The target is a PadR family transcriptional regulator from Lachnospiraceae, possibly just one domain of it.

Target sequence: MRIMYSILNILYANKANSQLYALTQVDIIEIMAADGEKWSDRTIYNKIKELREKGFVSTGLRKSNSNTYYITSEGINWMKEVEGDTDNE

Starting minibinder sequence: DPPMSVAEVEESIRELKRLLREVNAQRRLHARMPISANPGGPFSREAIRAVEDMHRKARAFLADYQRKLKAARARDARRNGLSPNQ

In silico complex, binder last:
Amino acid sequence: MRIMYSILNILYANKANSQLYALTQVDIIEIMAADGEKWSDRTIYNKIKELREKGFVSTGLRKSNSNTYYITSEGINWMKEVEGDTDNE
Amino acid sequence: DPPMSVAEVEESIRELKRLLREVNAQRRLHARMPISANPGGPFSREAIRAVEDMHRKARAFLADYQRKLKAARARDARRNGLSPNQ
């Protein structure tokens, strides 16, 4: 759950919300590391796959031969729901 | 991930061309209008730079995806038995 939120937040905060501005897995990992979260390539790969299966992340335009990923409207809604989940409901 | 299919590449190319039409329309408008001091407006320096960046990136991607389309079509021809030696 925390890794999923972190990935979605990185995509959202870096305006990776369209195919043109999608980020590679390497981009995501480097941003996570800069934020103090260090995960293996395999862990991030599997989590991105899970996010794609949930419809929260989609693939963007490939940079050379690397896949890129962007946050979908569904992912944004989920992330904001988690952020706004303050027990006020 | 597996190589992109023809359909996937064609869809991306259509979206890139649509984006370029919109971006170029905005670029033409920017060329005719004064730069606005309003930082959130569509005629601010930031908005102009963002549109130019979109133009540059979209053109670069379109060129790359035209190459990918050729490759995808070649793969489909081989897979569908269009090789005379199969």
């Amino acid at each position: 759950m925390r890794i999923m939120y972190s990935i979605l937040n990185i995509l959202y905060a870096n305006k990776a919300n369209s195919q043109l501005y999608a980020l590679t897995q390497v981009d995501i990992i480097e941003i996570m590391a800069a934020d103090g979260e260090k995960w293996s390539d395999r862990t991030i790969y599997n989590k991105i796959k899970e996010l794609r299966e949930k419809g929260f992340v989609s693939t963007g335009l490939r940079k050379s031969n690397s896949n890129t990923y962007y946050i979908t409207s569904e992912g944004i809604n989920w992330m904001k729901e988690v952020e706004g989940d303050t027990d006020n409901e | 991930d597996p190589p992109m299919s023809v359909a996937e590449v064609e869809e991306s190319i259509r979206e890139l061309k649509r984006l370029l039409r919109e971006v170029n329309a905005q670029r033409r408008l920017h060329a005719r209008m004064p730069i606005s001091a309003n930082p959130g407006g569509p005629f601010s320096r930031e908005a102009i730079r963002a549109v130019e960046d979109m133009h540059r990136k979209a053109r670069a991607f379109l060129a790359d995806y035209q190459r990918k389309l050729k490759a995808a079509r070649a793969r489909d021809a081989r897979r569908n038995g269009l090789s005379p030696n199969q």

All structures and outcomes here are computed predictions, untested by experiment.

## Design 1: positions 19, 50 and 57

The starting binder, our first incumbent, receives tyrosine in place of Leu19, tryptophan in place of Ala50 and methionine in place of Lys57. Leu19 packs against the target's Leu20, Ala50 grazes its Tyr21, and Lys57 lies against both.

The predicted effect is much weaker binding, and the changes are dropped. The complex cannot be modelled reliably. The added rings may crowd this patch, but the three changes cannot be judged separately.

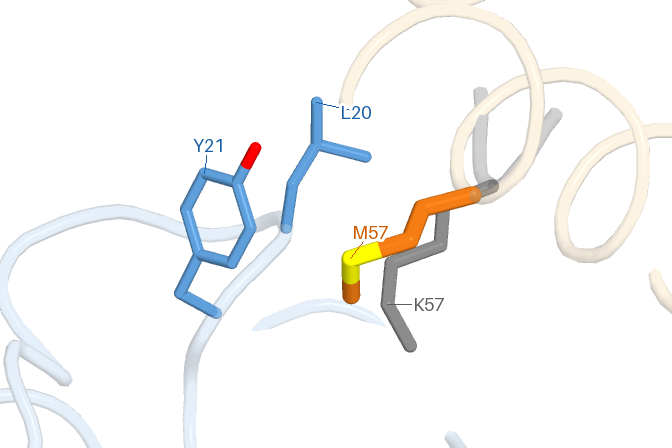
Methionine in place of Lys57 beside the target's Leu20 and Tyr21, with the old side chain gray, the new one orange and target residues blue. Dashes in these pictures mark polar contacts in a single prediction; the text counts only contacts that most of the models share.

## Design 2: position 65

Next comes tryptophan in place of Tyr65, a second-helix residue that packs against the target's Leu61 and hydrogen-bonds to the backbone of its Arg62.

Under this change, the interface is predicted to become much weaker, with no dependable binding geometry. Tryptophan is aromatic too, but it is bulkier and lacks the hydroxyl, so it probably cannot reproduce tyrosine's combination of fit and hydrogen bonding.

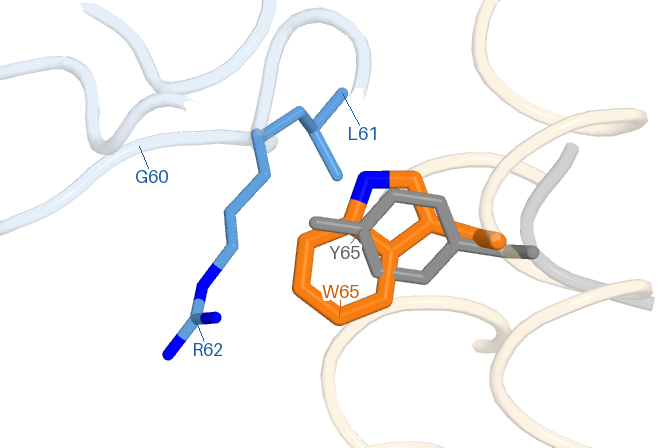
Tryptophan in place of Tyr65, overlaid on the incumbent's pose near the target's Gly60, Leu61 and Arg62.

## Design 3: positions 4, 16 and 61

This design has tryptophan in place of Met4, lysine in place of Leu16 and methionine in place of Phe61. On the target, Met4 touches Arg62, Leu16 touches Leu61, and Phe61 spans Leu20 and Leu61.

For this variant, predicted binding deteriorates sharply, and its placement is uncertain. Putting a charge beside the target's leucines while removing a ring plausibly spoils the nonpolar packing.

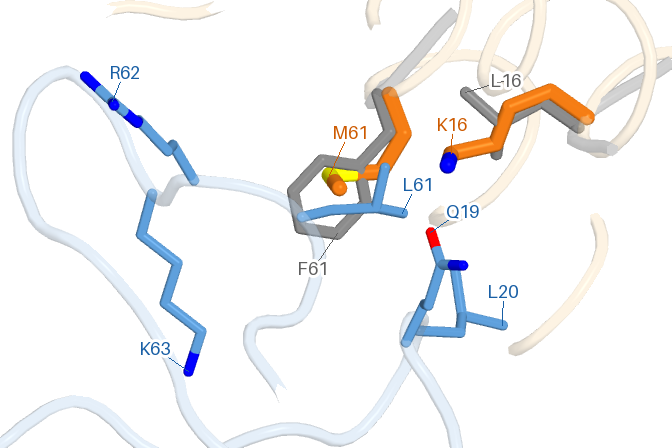
Methionine in place of Phe61 and lysine in place of Leu16, overlaid on the incumbent's pose near the target's Leu20, Leu61 and Arg62.

## Design 4: positions 50, 58 and 65

Tyrosine in place of Ala50 and asparagine in place of Ala58 accompany tryptophan in place of Tyr65. The alanines only brush the target's Tyr21 and Leu20, respectively, while Tyr65 engages its Leu61 and Arg62.

The combination appears to impair predicted binding severely, leaving no trustworthy pose. The tryptophan does similar damage alone, so we learn only that the other changes do not rescue it.

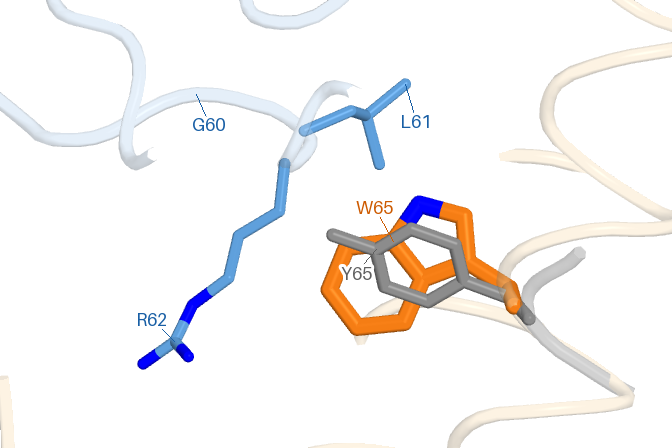
Tryptophan in place of Tyr65, superposed on the incumbent's pose beside the target's Gly60, Leu61 and Arg62.

## Design 5: position 68

Here the binder has glutamine in place of Lys68, which hydrogen-bonds to the backbone of the target's Ser64.

Its affinity is estimated to be lower than the incumbent's, and its contacts are unresolved. Glutamine can donate a hydrogen bond, but being shorter and neutral, it may be a poorer partner for that backbone.

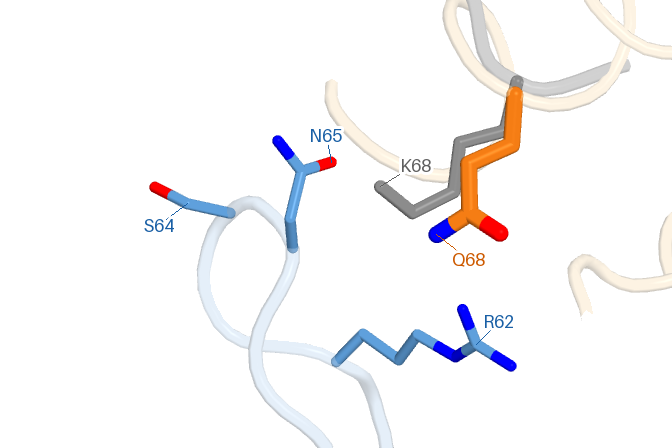
Glutamine in place of Lys68, overlaid on the incumbent's pose near the target's Arg62, Ser64 and Asn65.

## Design 6: positions 12, 15 and 57

The changes are arginine in place of Ser12, arginine in place of Glu15 and leucine in place of Lys57. Ser12 and Glu15, on the first helix, barely reach the target's Leu61 and Gln19, respectively. Lys57 rests on its Leu20 and Tyr21.

The expected effect is that binding gets far weaker. No clear arrangement emerges. The arginines may be hard to accommodate, or branched leucine may fit worse than lysine's flexible chain.

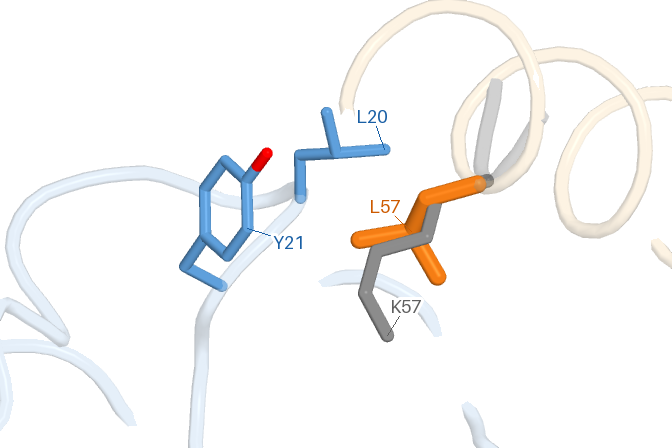
Leucine in place of Lys57, overlaid on the incumbent's pose by the target's Leu20 and Tyr21.

## Design 7: positions 54, 61 and 65

The second helix takes glutamine in place of Met54, tyrosine in place of Phe61 and serine in place of Tyr65. The original residues cover the target's Leu20, Tyr21 and Leu61, and Tyr65 also bonds to its Arg62 backbone.

Under these changes, the interface is expected to weaken greatly, and the docking becomes doubtful. Each change adds polarity or removes packing surface, which probably suits leucine partners poorly. Serine keeps a hydroxyl but has far less reach.

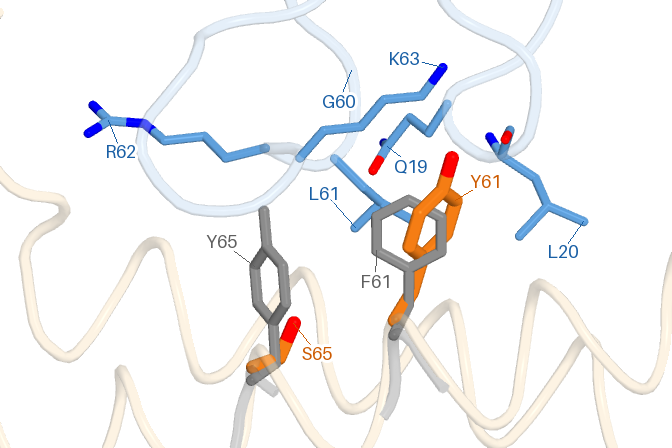
Tyrosine in place of Phe61 and serine in place of Tyr65, overlaid on the incumbent's pose near the target's Leu20, Leu61 and Arg62.

## Design 8: position 4

Now tryptophan in place of Met4 is tried alone. The methionine, in the binder's N-terminal loop, lies against the target's Arg62.

For this variant, modelled binding deteriorates, and no pose is well supported. Tryptophan can stack on arginine, but a flexible chain may fit here more easily. The predicted loss is smaller than in design 3, suggesting that one or both of the other changes there also cost something.

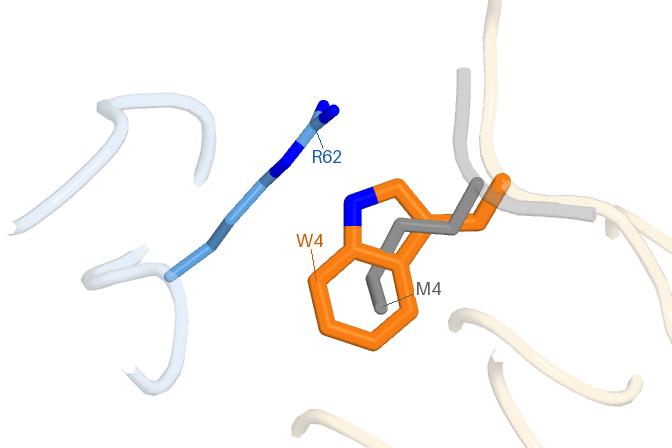
Tryptophan in place of Met4, overlaid on the incumbent's pose next to the target's Arg62.

## Design 9: positions 2, 50 and 57

This design carries arginine in place of Pro2, glutamate in place of Ala50 and glutamate in place of Lys57. Pro2 hydrogen-bonds through its backbone to the target's Arg62, Ala50 skims its Tyr21, and Lys57 packs on its Leu20 and Tyr21.

The set appears to impair predicted binding, and the new contacts are unclear. Losing proline may loosen the loop, while glutamate offers less nonpolar chain than lysine.

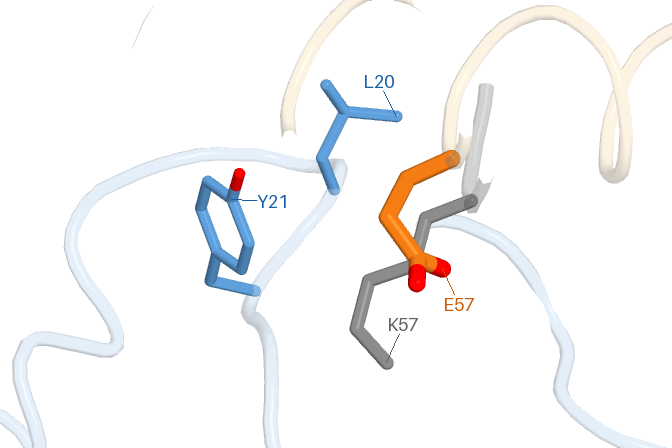
Glutamate in place of Lys57, with the target's Leu20 and Tyr21.

## Design 10: positions 12, 16 and 53

The binder receives glycine in place of Ser12, histidine in place of Leu16 and glutamate in place of Asp53. Ser12 grazes the target's Leu61, Leu16 packs against it, and Asp53 hydrogen-bonds to the target's Tyr21.

The variant's affinity is estimated to be far below the incumbent's, with no settled pose. Histidine, like the earlier lysine, may be too polar at position 16, and glutamate's extra carbon could misalign the hydrogen bond.

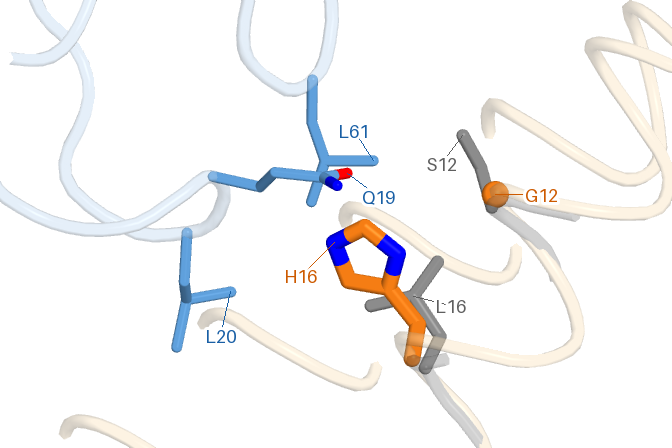
Histidine in place of Leu16 and glycine in place of Ser12, overlaid on the incumbent's pose near the target's Gln19, Leu20 and Leu61.

## Design 11: positions 1, 57 and 61

Next are glutamate in place of Asp1, arginine in place of Lys57 and methionine in place of Phe61. Asp1 touches and hydrogen-bonds to the target's Asn67. Lys57 and Phe61 share its Leu20 and extend to its Tyr21 and Leu61, respectively.

The computed effect is much weaker binding, without a credible model of the complex. Every change preserves charge or nonpolar character, which suggests that shape matters at one or more of these positions.

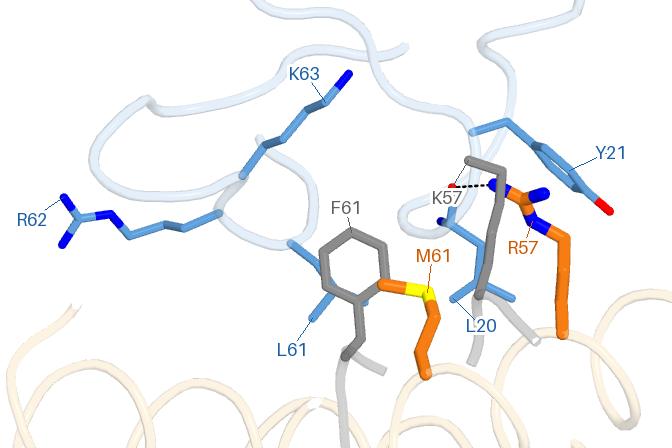
Methionine in place of Phe61 and arginine in place of Lys57, near the target's Leu20, Tyr21 and Leu61.

## Design 12: position 1

The only change is asparagine in place of Asp1, the terminal residue that contacts and hydrogen-bonds to the target's Asn67.

Under this change, the interface is predicted to become stronger, and this design becomes the incumbent. Asn1 still hydrogen-bonds to the target's Asn67 and also bonds to the backbone of its Asn65. The likely reason is that an amide can donate hydrogen bonds, which a charged carboxylate cannot, with almost no difference in size. The binder's Phe61 now also touches the target's Lys63.

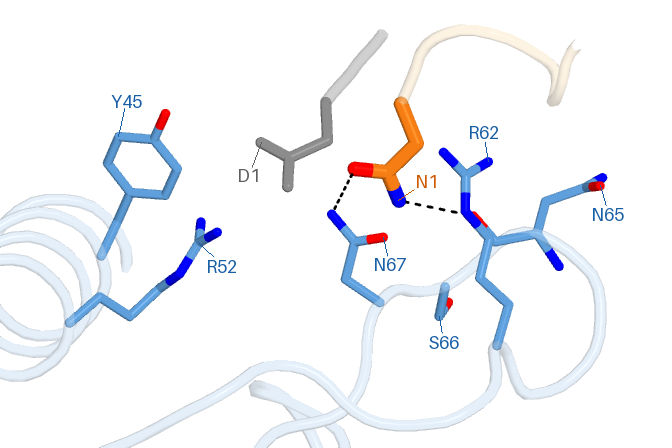
Asparagine in place of Asp1, with target residues including Asn65, Ser66 and Asn67.

## Design 13: positions 1, 12 and 61

The new incumbent takes threonine in place of Asn1, tyrosine in place of Ser12 and methionine in place of Phe61. On the target, Asn1 bonds to Asn65 and Asn67, Ser12 brushes Leu61, and Phe61 packs against Leu20, Leu61 and Lys63.

For this variant, binding is expected to deteriorate greatly, and its orientation is unreliable. Threonine may not span the target's asparagines, tyrosine may crowd its Leu61, and methionine again removes a broad ring.

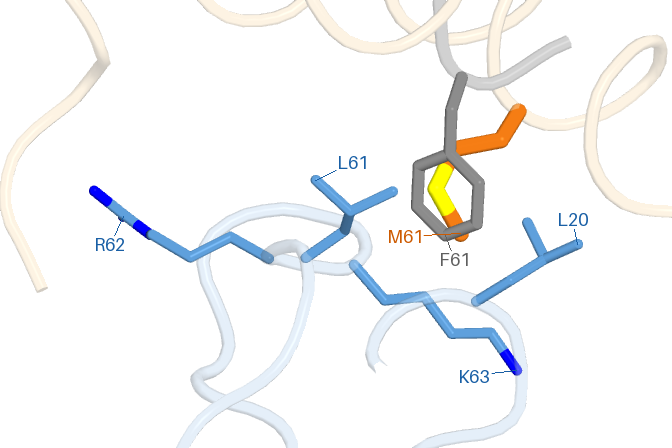
Methionine in place of Phe61, among the target's Leu20, Leu61, Arg62 and Lys63.

## Design 14: positions 15, 61 and 68

This design combines aspartate in place of Glu15, methionine in place of Phe61 and arginine in place of Lys68. Glu15 hardly touches the target's Gln19, Phe61 covers its Leu20, Leu61 and Lys63, and Lys68 bonds to its Ser64 backbone.

The changes appear to impair predicted binding heavily, and no firm pose results. Methionine at position 61 recurs in large losses, making it a suspect, though it is never tested alone.

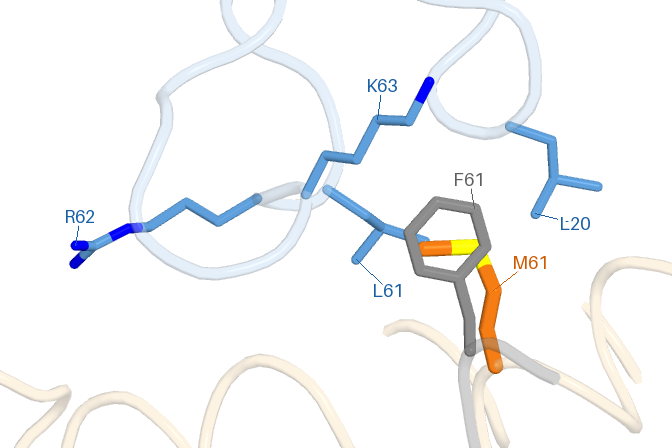
Methionine in place of Phe61, beside the target's Leu20 and Leu61 through Lys63.

## Design 15: positions 1, 2 and 53

Here we have tryptophan in place of Asn1, glutamine in place of Pro2 and methionine in place of Asp53. All the original residues make hydrogen bonds to the target: Asn1 to Asn65 and Asn67, Pro2 to Arg62, and Asp53 to Tyr21.

Affinity is estimated to be much lower than the incumbent's, and the contacts cannot be trusted. Large, mostly nonpolar side chains at positions 1 and 53 probably forfeit those bonds, and glutamine may leave the loop floppier.

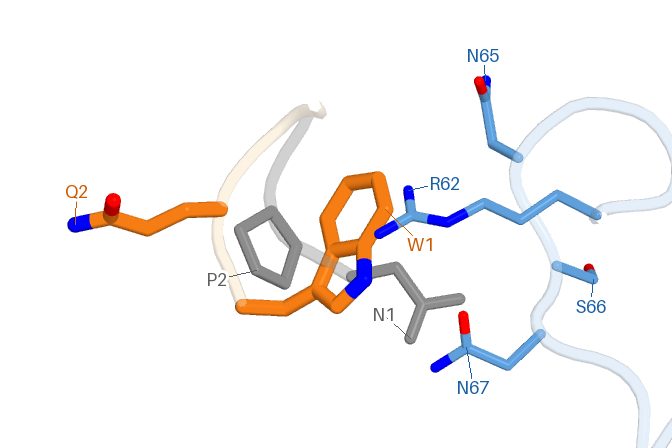
Tryptophan in place of Asn1 and glutamine in place of Pro2, overlaid on the incumbent's pose near the target's Arg62, Asn65 and Asn67.

## Design 16: positions 4, 54 and 61

The changes are glutamine in place of Met4, isoleucine in place of Met54 and valine in place of Phe61. On the target, Met4 meets Arg62, Met54 meets Leu20 and Tyr21, and Phe61 meets Leu20, Leu61 and Lys63.

The predicted effect is far weaker binding, with the placement left uncertain. Isoleucine and valine are nonpolar, but they branch close to the backbone and probably cannot reach across the same surface.

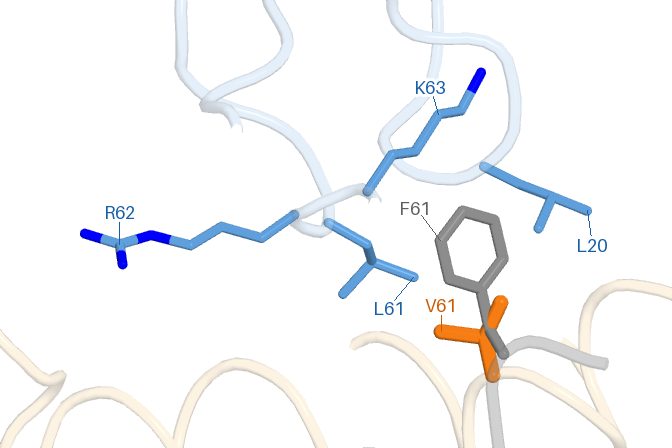
Valine in place of Phe61, with the target's Leu20, Leu61, Arg62 and Lys63.

## Design 17: positions 12, 15 and 79

This design has glycine in place of Ser12, tyrosine in place of Glu15 and lysine in place of Arg79. Ser12 and Glu15 only graze the target's Leu61 and Gln19, respectively, and Arg79 makes no lasting contact.

Under these changes, the interface is predicted to become much stronger, and the design takes over as incumbent. Tyr15 packs against the target's Gln19 and Leu61 and hydrogen-bonds to the backbone of its Leu20. Gly12 still just brushes the target's Leu61, and Lys79 has no steady partner.

The new contacts point to tyrosine, whose ring and hydroxyl offer packing and hydrogen bonding together. Glycine may make room for it, however, and no variant separates their contributions.

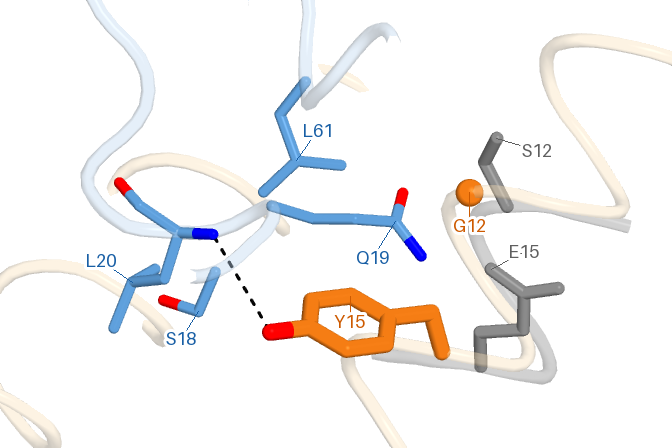
Tyrosine in place of Glu15 and glycine in place of Ser12, near the target's Ser18, Gln19, Leu20 and Leu61.

## Design 18: positions 53, 61 and 65

The incumbent receives threonine in place of Asp53, leucine in place of Phe61 and leucine in place of Tyr65. Asp53 bonds to the target's Tyr21. Both rings pack on its Leu61, with Phe61 also reaching its Leu20 and Lys63, and Tyr65 bonding to its Arg62 backbone.

For this variant, predicted binding deteriorates sharply, and no convincing pose is found. Leucines offer less surface than the rings and no side-chain hydrogen bond, so nonpolar character alone seems insufficient.

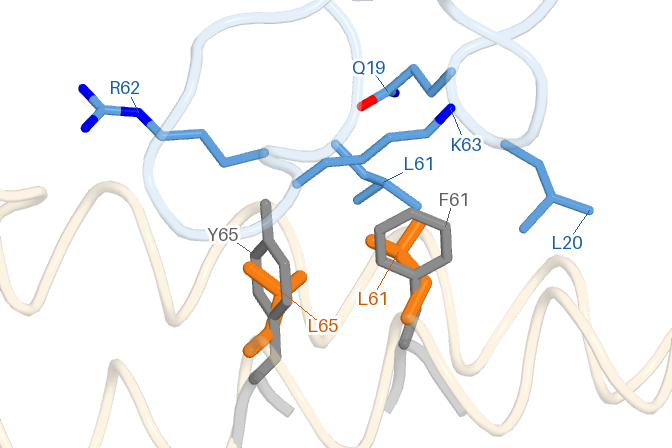
Leucines in place of Phe61 and Tyr65, overlaid on the incumbent's pose near the target's Leu20, Leu61, Arg62 and Lys63.

## The resulting binder

Design 17 is the best overall, carrying Asn1, Gly12, Tyr15 and Lys79. Its interface is confidently modelled, and its predicted binding is far stronger than the starting binder's.

Final sequence: NPPMSVAEVEEGIRYLKRLLREVNAQRRLHARMPISANPGGPFSREAIRAVEDMHRKARAFLADYQRKLKAARARDARKNGLSPNQ

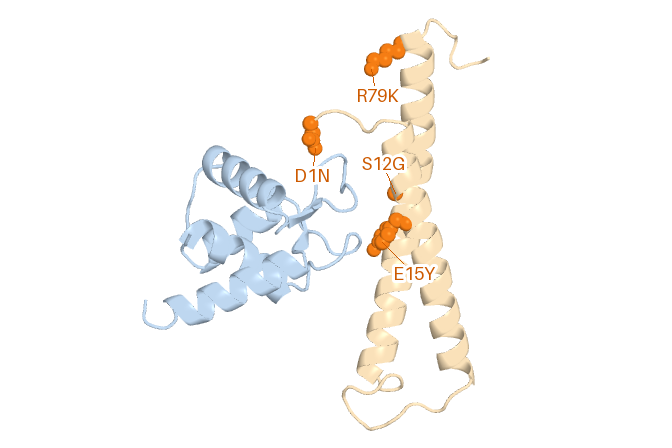
The whole final complex, with the target pale blue, the binder pale orange and side chains that differ from the start as orange spheres.

## What this target wants

The site consists of target loops, spanning Ser18 to Tyr21 and Leu61 to Asn67. The predictions favor covering the target's Leu20, Tyr21 and Leu61 with well-fitted side chains: the binder's Leu16, Leu19, Met54, Phe61 and the long chain of Lys57. They also favor tyrosines at binder positions 15 and 65, which pack while hydrogen-bonding to the target's backbone.

Around this core, they favor a small amide at binder position 1, Pro2 and flexible Met4 against the target's Arg62, and Asp53 as a partner for its Tyr21. Lys68 does better than glutamine, although it is not among the final interface's main contacts.

The predictions disfavor tryptophan at positions 4 and 65, each tested alone. Less certainly, since these changes come in groups, they argue against polar residues at 16, bulky rings at 50 and any replacement tried for Lys57 or Phe61. The predicted gains come with the core left intact, from refining a terminal hydrogen bond and building on positions that barely reach the target.